# Nanobody substitutions against Q9LMT1

Target, the protein with UniProt accession Q9LMT1: MLEKESDLTAMEKPNNKHAADSFSSEDLVSPVKKAKKSEEVSGGGEAVAAVGNREAEEDKPSFVSEEKKEFLVEADVAEDKGARHTMEDVWVVLPDASLDFPGTLRCAHFAIYDGHGGRLAAEFAKKHLHLNVLSAGLPRELLDVKVAKKAILEGFRKTDELLLQKSVSGGWQDGATAVCVWILDQKVFVANIGDAKAVLARSSTTNELGNHTEAGNPLKAIVLTREHKAIYPQERSRIQKSGGVISSNGRLQGRLEVSRAFGDRHFKKFGVSATPDIHAFELTERENFMILGCDGLWEVFGPSDAVGFVQKLLKEGLHVSTVSRRLVKEAVKERRCKDNCTAIVIVFKRV

Starting nanobody, numbered sequentially along the chain: QVQLVESGGGLVQAGGSLRLSCAASGSISSSYAMGWYRQAPGKQRELVAAIYSQGSTRYADSVKGRFTISRGNAKNTVYLQMNSLSVEDTAVYYCAAEVKTENEETKLTDTEYHWGQGTQVTVSS

In silico complex, binder last:
Amino acid sequence: MLEKESDLTAMEKPNNKHAADSFSSEDLVSPVKKAKKSEEVSGGGEAVAAVGNREAEEDKPSFVSEEKKEFLVEADVAEDKGARHTMEDVWVVLPDASLDFPGTLRCAHFAIYDGHGGRLAAEFAKKHLHLNVLSAGLPRELLDVKVAKKAILEGFRKTDELLLQKSVSGGWQDGATAVCVWILDQKVFVANIGDAKAVLARSSTTNELGNHTEAGNPLKAIVLTREHKAIYPQERSRIQKSGGVISSNGRLQGRLEVSRAFGDRHFKKFGVSATPDIHAFELTERENFMILGCDGLWEVFGPSDAVGFVQKLLKEGLHVSTVSRRLVKEAVKERRCKDNCTAIVIVFKRV
Amino acid sequence: QVQLVESGGGLVQAGGSLRLSCAASGSISSSYAMGWYRQAPGKQRELVAAIYSQGSTRYADSVKGRFTISRGNAKNTVYLQMNSLSVEDTAVYYCAAEVKTENEETKLTDTEYHWGQGTQVTVSS
């Protein structure tokens, strides 16, 4: 229970003082950048898969009792190399992710793949993961949470299996972490491997607060993902049982800090896994937006700080495309993030 | 329950130095960020300096080069070394921490922001 609710003034001061720069027009969202992001999203959607079979949710309501709550999902991405000479982050933004799997359930998909050792594994995941999840039976007609989680698990397994085969034949040493979101109708699924994060911004209390117009009620930041690093107990145990050695700098075999990733073929025998953690939750009036970010974003933003920054800009009426761009600009320009920085902002608007 | 306790404030002449410290007590498992804010009379509270879990730091423009934030020996303690103080630095300085807590209900990590009581820093001319 949050009894010492953050002083709204203190939490908002950094964001207020860094309130949106003088760039406020849609013109700052250049068609080139938007086209590039759309192209990347289209590239992520190039994979085509047949309509999968869908199973009804376990607690199937009666005909009449099924109620539909309408949310619009608006999302955009921004990215920056930071101080690096290369960009190894890869992203997917698909507000309509049905592809060739039509159905009555809304399907949206968002992902960040943070490549290491090159971007080949991240690009492979961008091209294949969502299609593999759809092909594994992600529900498209009737939502079944267990079926959806199973499809996501199988999608990750299959994507890594194929990537490892490609890595052997192509001589790839690349790996990638992932933070992924699927939205099926009103249910959000978050899956991750590695140290990228998803953070949910949610109204701090009960019903009826969704339209609170009073200044500065801060949204609660909820971290939806668990980091997978070699030094963490569950991950360390798996690695050590597989014969891996975690050096004093916290890295597997002195090299790999993350304990779960796509690819990294030489580390798979030491217990590096592509098995995701998966969390699901229902969208209500309380869920305002999500932020997906690679580790570069979170090195210079705490979760509550990022939620406050985004909330302020959204309250000013800025479009999600401008919000995502200003978030990354703040991280890189003002806060001097040195790593690749990528963020996706996903806004839930009640209709 | 997390409590943050500041110390090291006081009266100092312009050009002088002070070192603030903040110790967290209670059951903190880890933090995303810790930092210092200040509030001068009639003004809004503003960030002075922050240090993140991976060691990166952030400073307000008005204090860059004069103030240094640091973390104690892997503990929930932060320091603010304030050099070359001027009358514009006069304020109540608050320690803040964004801590991780486990949510029993969701099995996820909640975030909580905690504030200290504040310590007065007064810079005389």

All structures and outcomes were computed predictions, and nothing was measured experimentally.

## Round 1

Tyr52→Val in CDR2, together with Asn103→Ser in CDR3, ranked lower than the start. Tyr52 had rested against target Glu299, Val300 and Phe301 and hydrogen-bonded to the Val300 backbone, while Asn103 had no consistent partner. The variant could not be placed reliably, so the lost tyrosine was only the likelier cause.

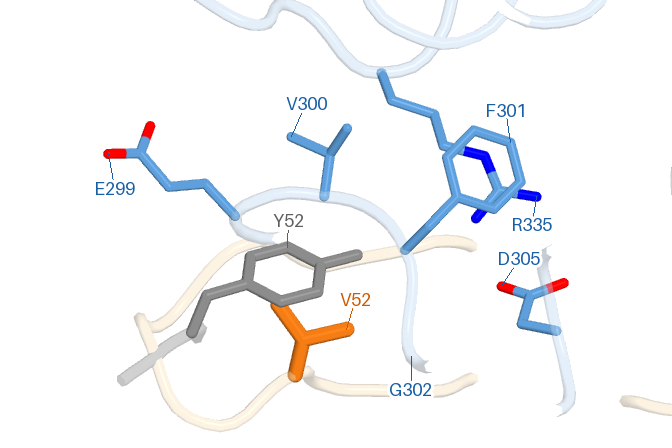
Tyr52→Val near target Glu299, Val300 and Phe301, with the old side chain gray, the new one orange and target residues blue. The close-ups each come from a single predicted structure, whose polar contacts are dashed; the text follows the consensus of the predictions, so the two can differ.

## Round 2

With Tyr52→Leu and Gln54→Tyr in CDR2, predicted affinity fell. Gln54 had only grazed target Lys229 and Glu299. Leucine lacked the ring and hydroxyl of Tyr52, a plausible cost, but the modelled binding mode was uncertain. The start remained the working design.

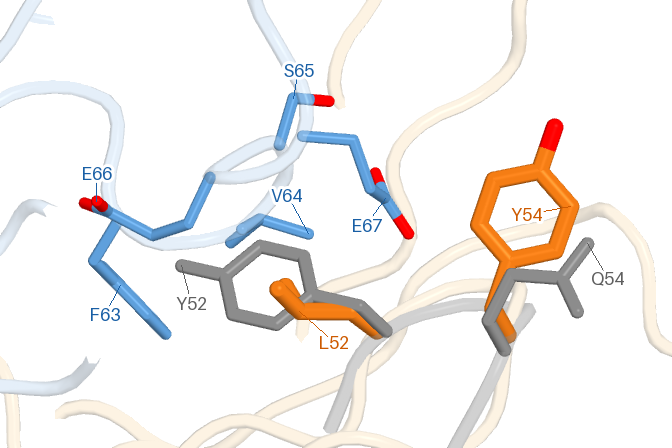
Tyr52→Leu and Gln54→Tyr near target Phe63 through Glu67, with the old binder overlaid on the new pose.

## Round 3

The CDR3 substitutions Asn103→Asp and Asp110→Tyr greatly improved predicted binding, and both were kept. Asp103 formed a salt bridge with target Lys220 and touched Ile222. Tyr110 retained its predecessor's packing against Lys220 and also reached Ile222. As the pose moved, binder Thr111 gained hydrogen bonds to target Ser304. Charge pairing and hydrophobic coverage may both have contributed.

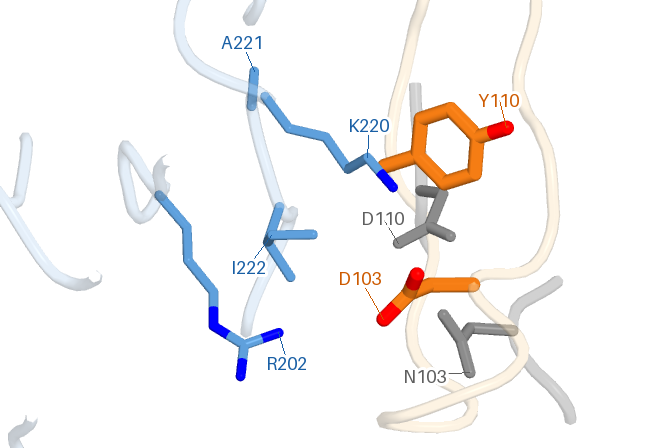
Asn103→Asp and Asp110→Tyr beside target Arg202, Lys220 and Ile222.

## Round 4

Thr109→Val in CDR3 left predicted binding essentially unchanged and was not adopted. Either residue hydrogen-bonded to target Val223 backbone to backbone, which required no hydroxyl. Elsewhere, binder Asp103 lost its salt bridge to target Lys220 while binder Glu112 gained one, among other exchanges that may have balanced out.

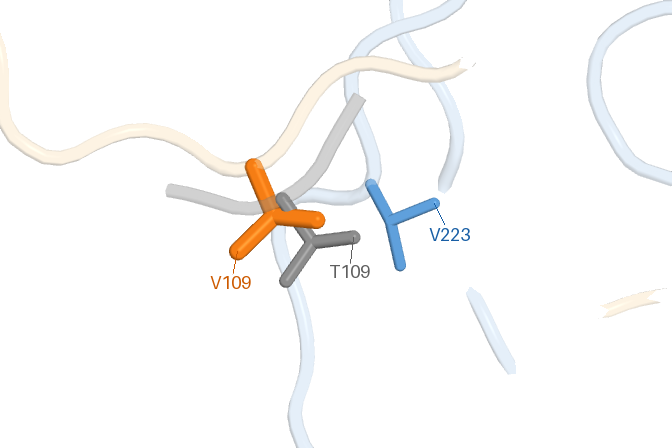
Thr109→Val beside target Val223.

## Round 5

Computed binding went down sharply with Arg58→Glu in CDR2, so arginine stayed. Arg58 had lain against target Arg335 despite their shared charge, which made an acid look suitable, yet the variant had no dependable placement. Arginine's long chain and flat guanidinium group may have supplied packing that outweighed the repulsion.

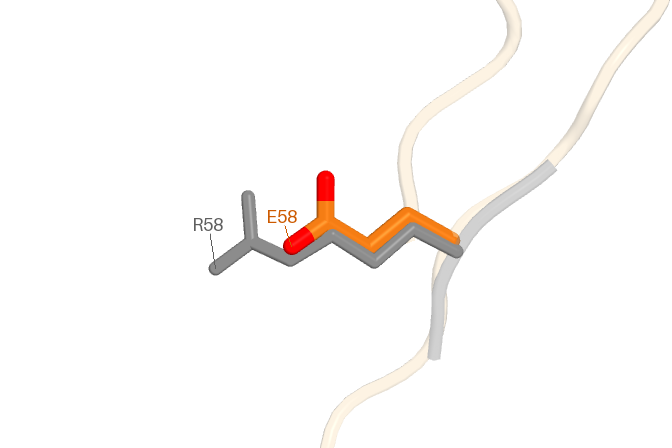
Arg58→Glu, with the old binder overlaid on the new pose and no target residue near enough to draw.

## Round 6

Thr109→Tyr ranked higher and entered the working design. The pose shifted, but the main-chain hydrogen bond to target Val223 persisted and the ring gained no steady partner. The contacts did not explain the improvement.

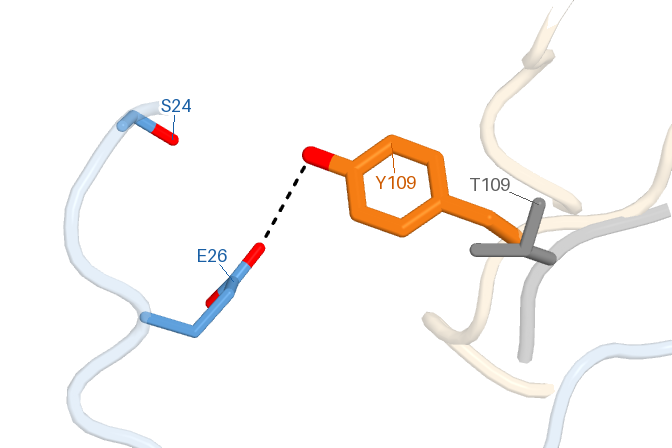
Thr109→Tyr near target Ser24 and Glu26, with the old binder superimposed on the new pose.

## Round 7

Predicted affinity held about level after Lys100→Asp in CDR3, which was not kept. Lysine had made no lasting contact. Aspartate met the target's N-terminal region, touching Ala10, hydrogen-bonding to the Met11 backbone and pairing with Lys13. Any benefit may have been offset by nearby target Glu12 and by packing lost at target Glu299 and Gly302.

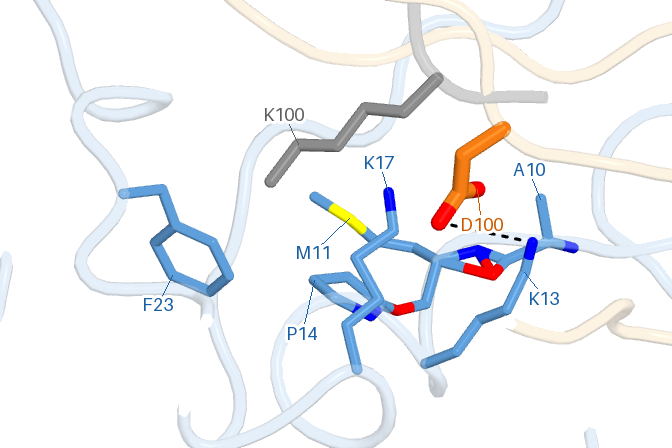
Lys100→Asp near target Ala10, Met11 and Lys13.

## Round 8

Tyr52→Phe reduced predicted binding, and tyrosine was retained. The ring still lay against target Val300 and Phe301, but the hydrogen bond to the Val300 backbone and the contact with Glu299 disappeared. Since only the hydroxyl had been removed, that group probably helped anchor CDR2.

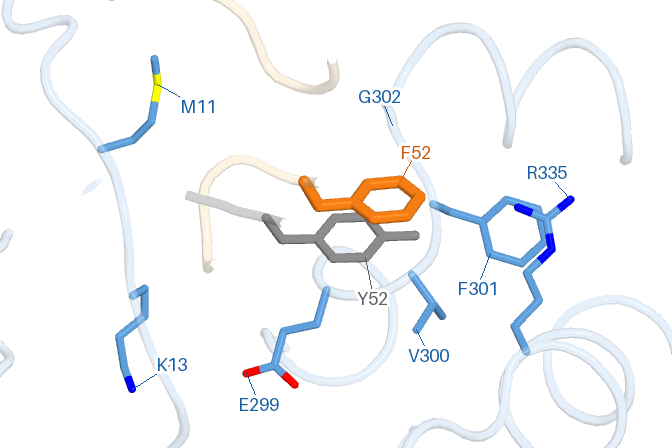
Tyr52→Phe beside target Glu299, Val300 and Phe301.

## Round 9

Predicted affinity rose with Lys100→Glu, which was carried forward. Glutamate merely brushed target Val223 where lysine had lacked a partner, so the contacts offered little explanation. Charge reversal alone seemed insufficient, since aspartate had made no difference; the extra reach may have mattered.

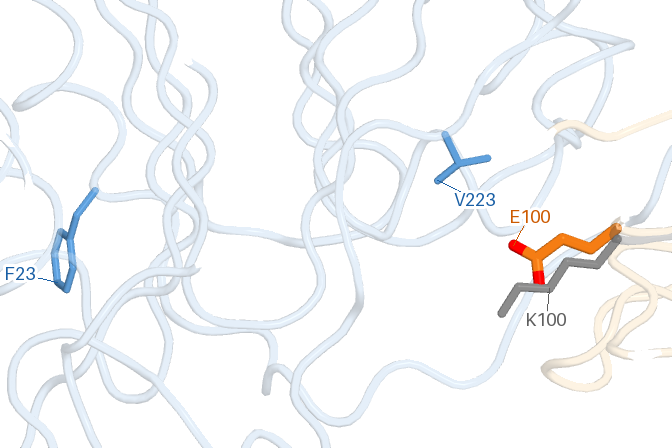
Lys100→Glu near target Phe23 and Val223.

## Round 10

Tyr52→Lys, combined with Ala96→Pro in CDR3, ranked far lower and was discarded. Lys52 touched target Asp7 and hydrogen-bonded to the Glu299 backbone, but lost tyrosine's hold on Val300 and Phe301. Position 96 had no stable target contact either way, although proline could have distorted the base of the loop. Either substitution could have been responsible.

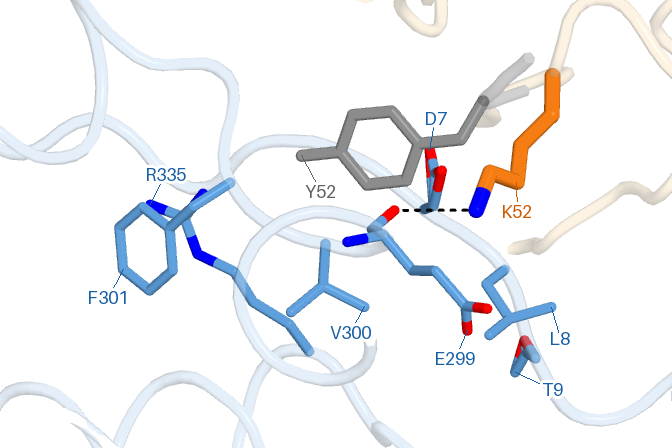
Tyr52→Lys among target Asp7, Glu299, Val300 and Phe301.

## Round 11

Leu108→Trp and Thr111→Asn in CDR3 strongly reduced predicted binding, and neither was kept. Leu108 had sat against target Ile222 and His279. Thr111 had hydrogen-bonded to the backbones of target Ala221 and Ser304 while touching Pro303. Excess bulk at 108 or a disturbed fit at 111 was plausible, but no trustworthy pose emerged to distinguish them.

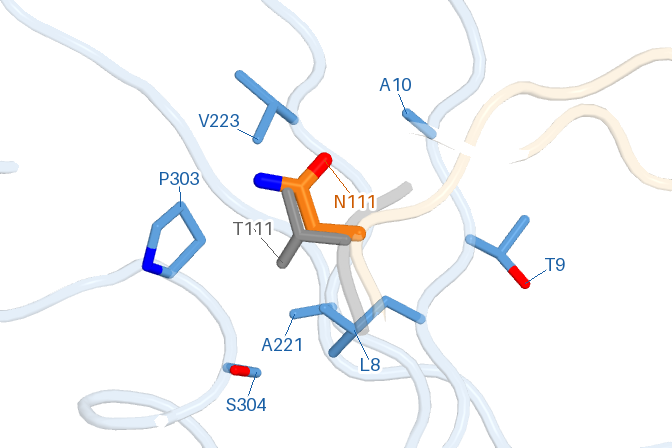
Thr111→Asn near target Ala221, Pro303 and Ser304.

## Round 12

Computed binding went up with Lys107→Gly and Leu108→Phe in CDR3, and both joined the working design. Phe108 kept leucine's contacts with target Ile222 and His279 and added Leu224, suggesting that a flat ring suited this largely hydrophobic patch. Position 107 remained without a regular partner, though glycine may have let the loop adjust. Binder Glu100 also gained a salt bridge to target Arg226. Neither substitution could be credited alone.

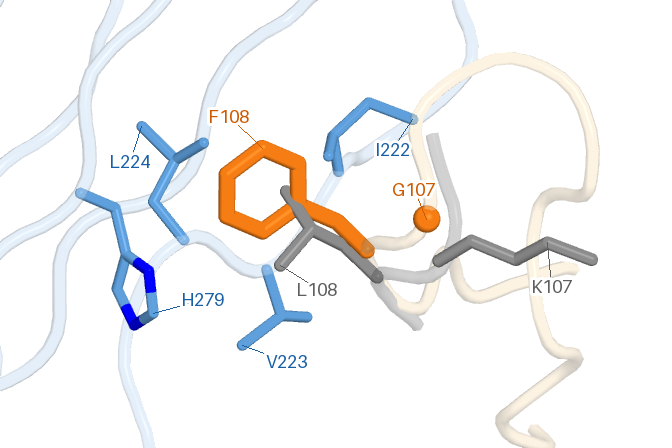
Lys107→Gly and Leu108→Phe near target Ile222, Leu224 and His279.

## Round 13

Asp103→Glu made predicted affinity fall steeply, so aspartate stayed. The longer acid paired with target Arg202 instead of Lys220. Binder Glu105 lost its own bridge to that arginine, and binder Thr111 lost its hydrogen bond to the target Ser304 backbone. An extra methylene apparently upset the surrounding network despite preserving the charge.

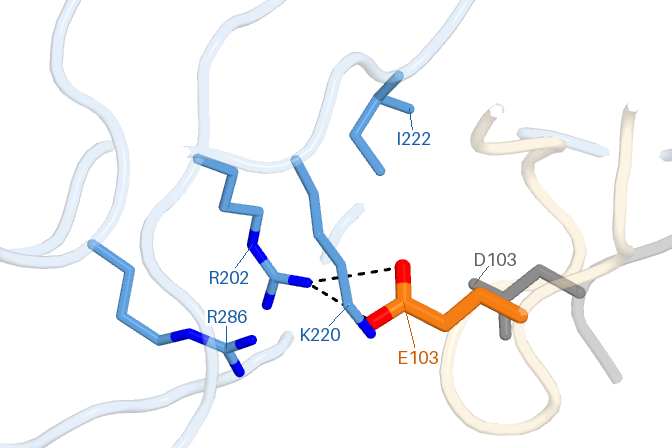
Asp103→Glu near target Arg202 and Lys220, with the old binder overlaid on the new pose.

## Round 14

Gln54→Lys in CDR2 improved predicted binding and was adopted. Glutamine had leaned on target Glu299, whereas lysine formed salt bridges with target Asp195 and Asp295. Reaching these acids seemingly outweighed both the nearby positive charge of target Lys229 and the loss of binder Ser56's hydrogen bond to the target Glu299 backbone.

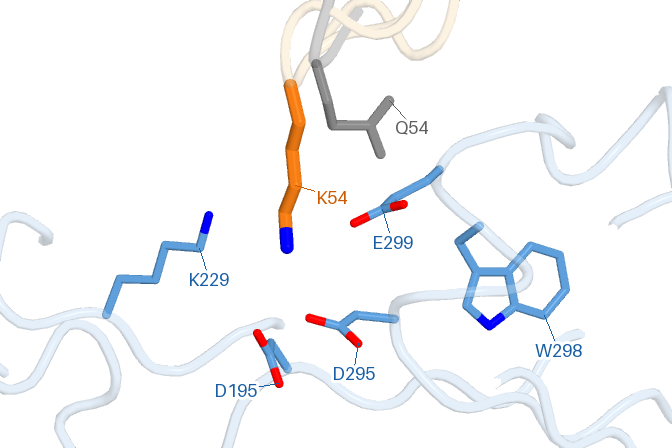
Gln54→Lys among target Asp195, Lys229, Asp295 and Glu299.

## Round 15

Ser56→Asp in CDR2 and Asn103's replacement changed again as Asp103→Phe together ranked far lower, and both were dropped. Ser56 had lightly touched target Glu299; aspartate put a negative charge near that acid and target Glu12. Phe103 contacted target Ile222 but gave up the Lys220 salt bridge, and binder Lys54 lost its bridge to target Asp295. Charge matching probably suffered in both loops.

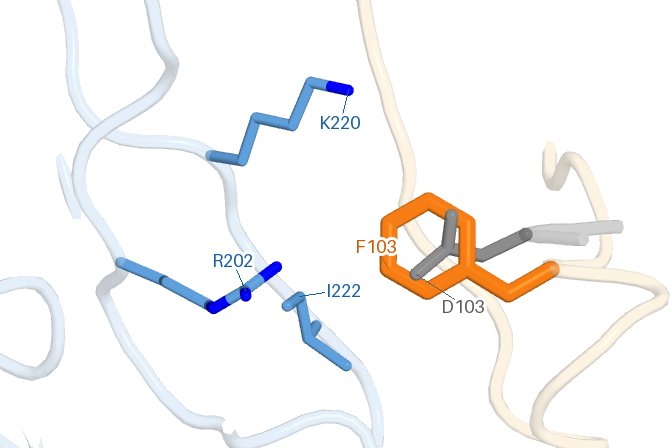
Asp103→Phe near target Lys220 and Ile222, with the old binder superimposed on the new pose.

## Round 16

After Lys54→Trp and Glu100→Asp, computed binding went far down, and the working design stood. Lys54 had paired with target Asp195 and Asp295, and Glu100 with target Arg226. Tryptophan could not form salt bridges, and aspartate may have fallen short of the arginine, but the placement was too uncertain to confirm either explanation.

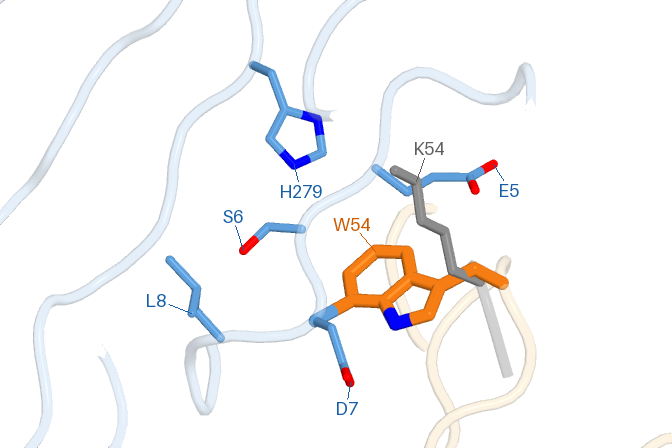
Lys54→Trp near target Glu5 through Leu8 and His279, with the old binder overlaid on the new pose.

## The resulting design

The best design came from round 14 and ranked far higher than the start, with a confidently predicted interface. It carried Gln54→Lys, Lys100→Glu, Asn103→Asp, Lys107→Gly, Leu108→Phe, Thr109→Tyr and Asp110→Tyr.

Final sequence: QVQLVESGGGLVQAGGSLRLSCAASGSISSSYAMGWYRQAPGKQRELVAAIYSKGSTRYADSVKGRFTISRGNAKNTVYLQMNSLSVEDTAVYYCAAEVETEDEETGFYYTEYHWGQGTQVTVSS

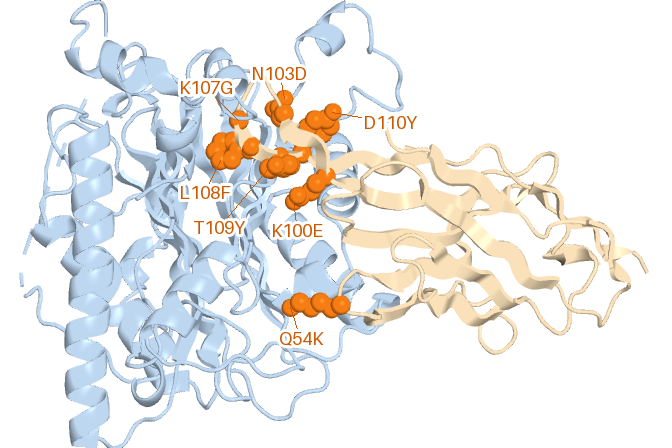
The whole final complex, with the target pale blue, the binder pale orange and side chains that differ from the start as orange spheres.

## What this target wants from a binder

In CDR3, the predictions favored acids facing the target's basic residues: Glu100 at target Arg226, Asp103 at target Lys220, and Glu105 at target Arg202 and Arg286. Length mattered, with the longer acid preferred at 100 and the shorter at 103. Favored designs also placed the aromatic Phe108 and Tyr110 around target Ile222, though each arrived with another substitution. Binder Tyr109 and Thr111 paired with the target backbone at Val223 and Ala221, while the unvaried Glu98 hydrogen-bonded to target Ser304.

In CDR2, the predictions favored tyrosine at 52, with both ring and hydroxyl, against the target helix at Glu299 through Phe301. They preferred lysine at 54 for target Asp195 and Asp295, and arginine at 58, which in the final model lay against target Arg335 and paired with Glu330.

The predictions argued against replacing binder Tyr52, reversing the charge at 58 or lengthening Asp103. Tryptophan at 54 or 108, aspartate at 56, proline at 96, phenylalanine at 103 and asparagine at 111 all appeared in much lower-ranked variants, but only in pairs, so their individual costs remained uncertain.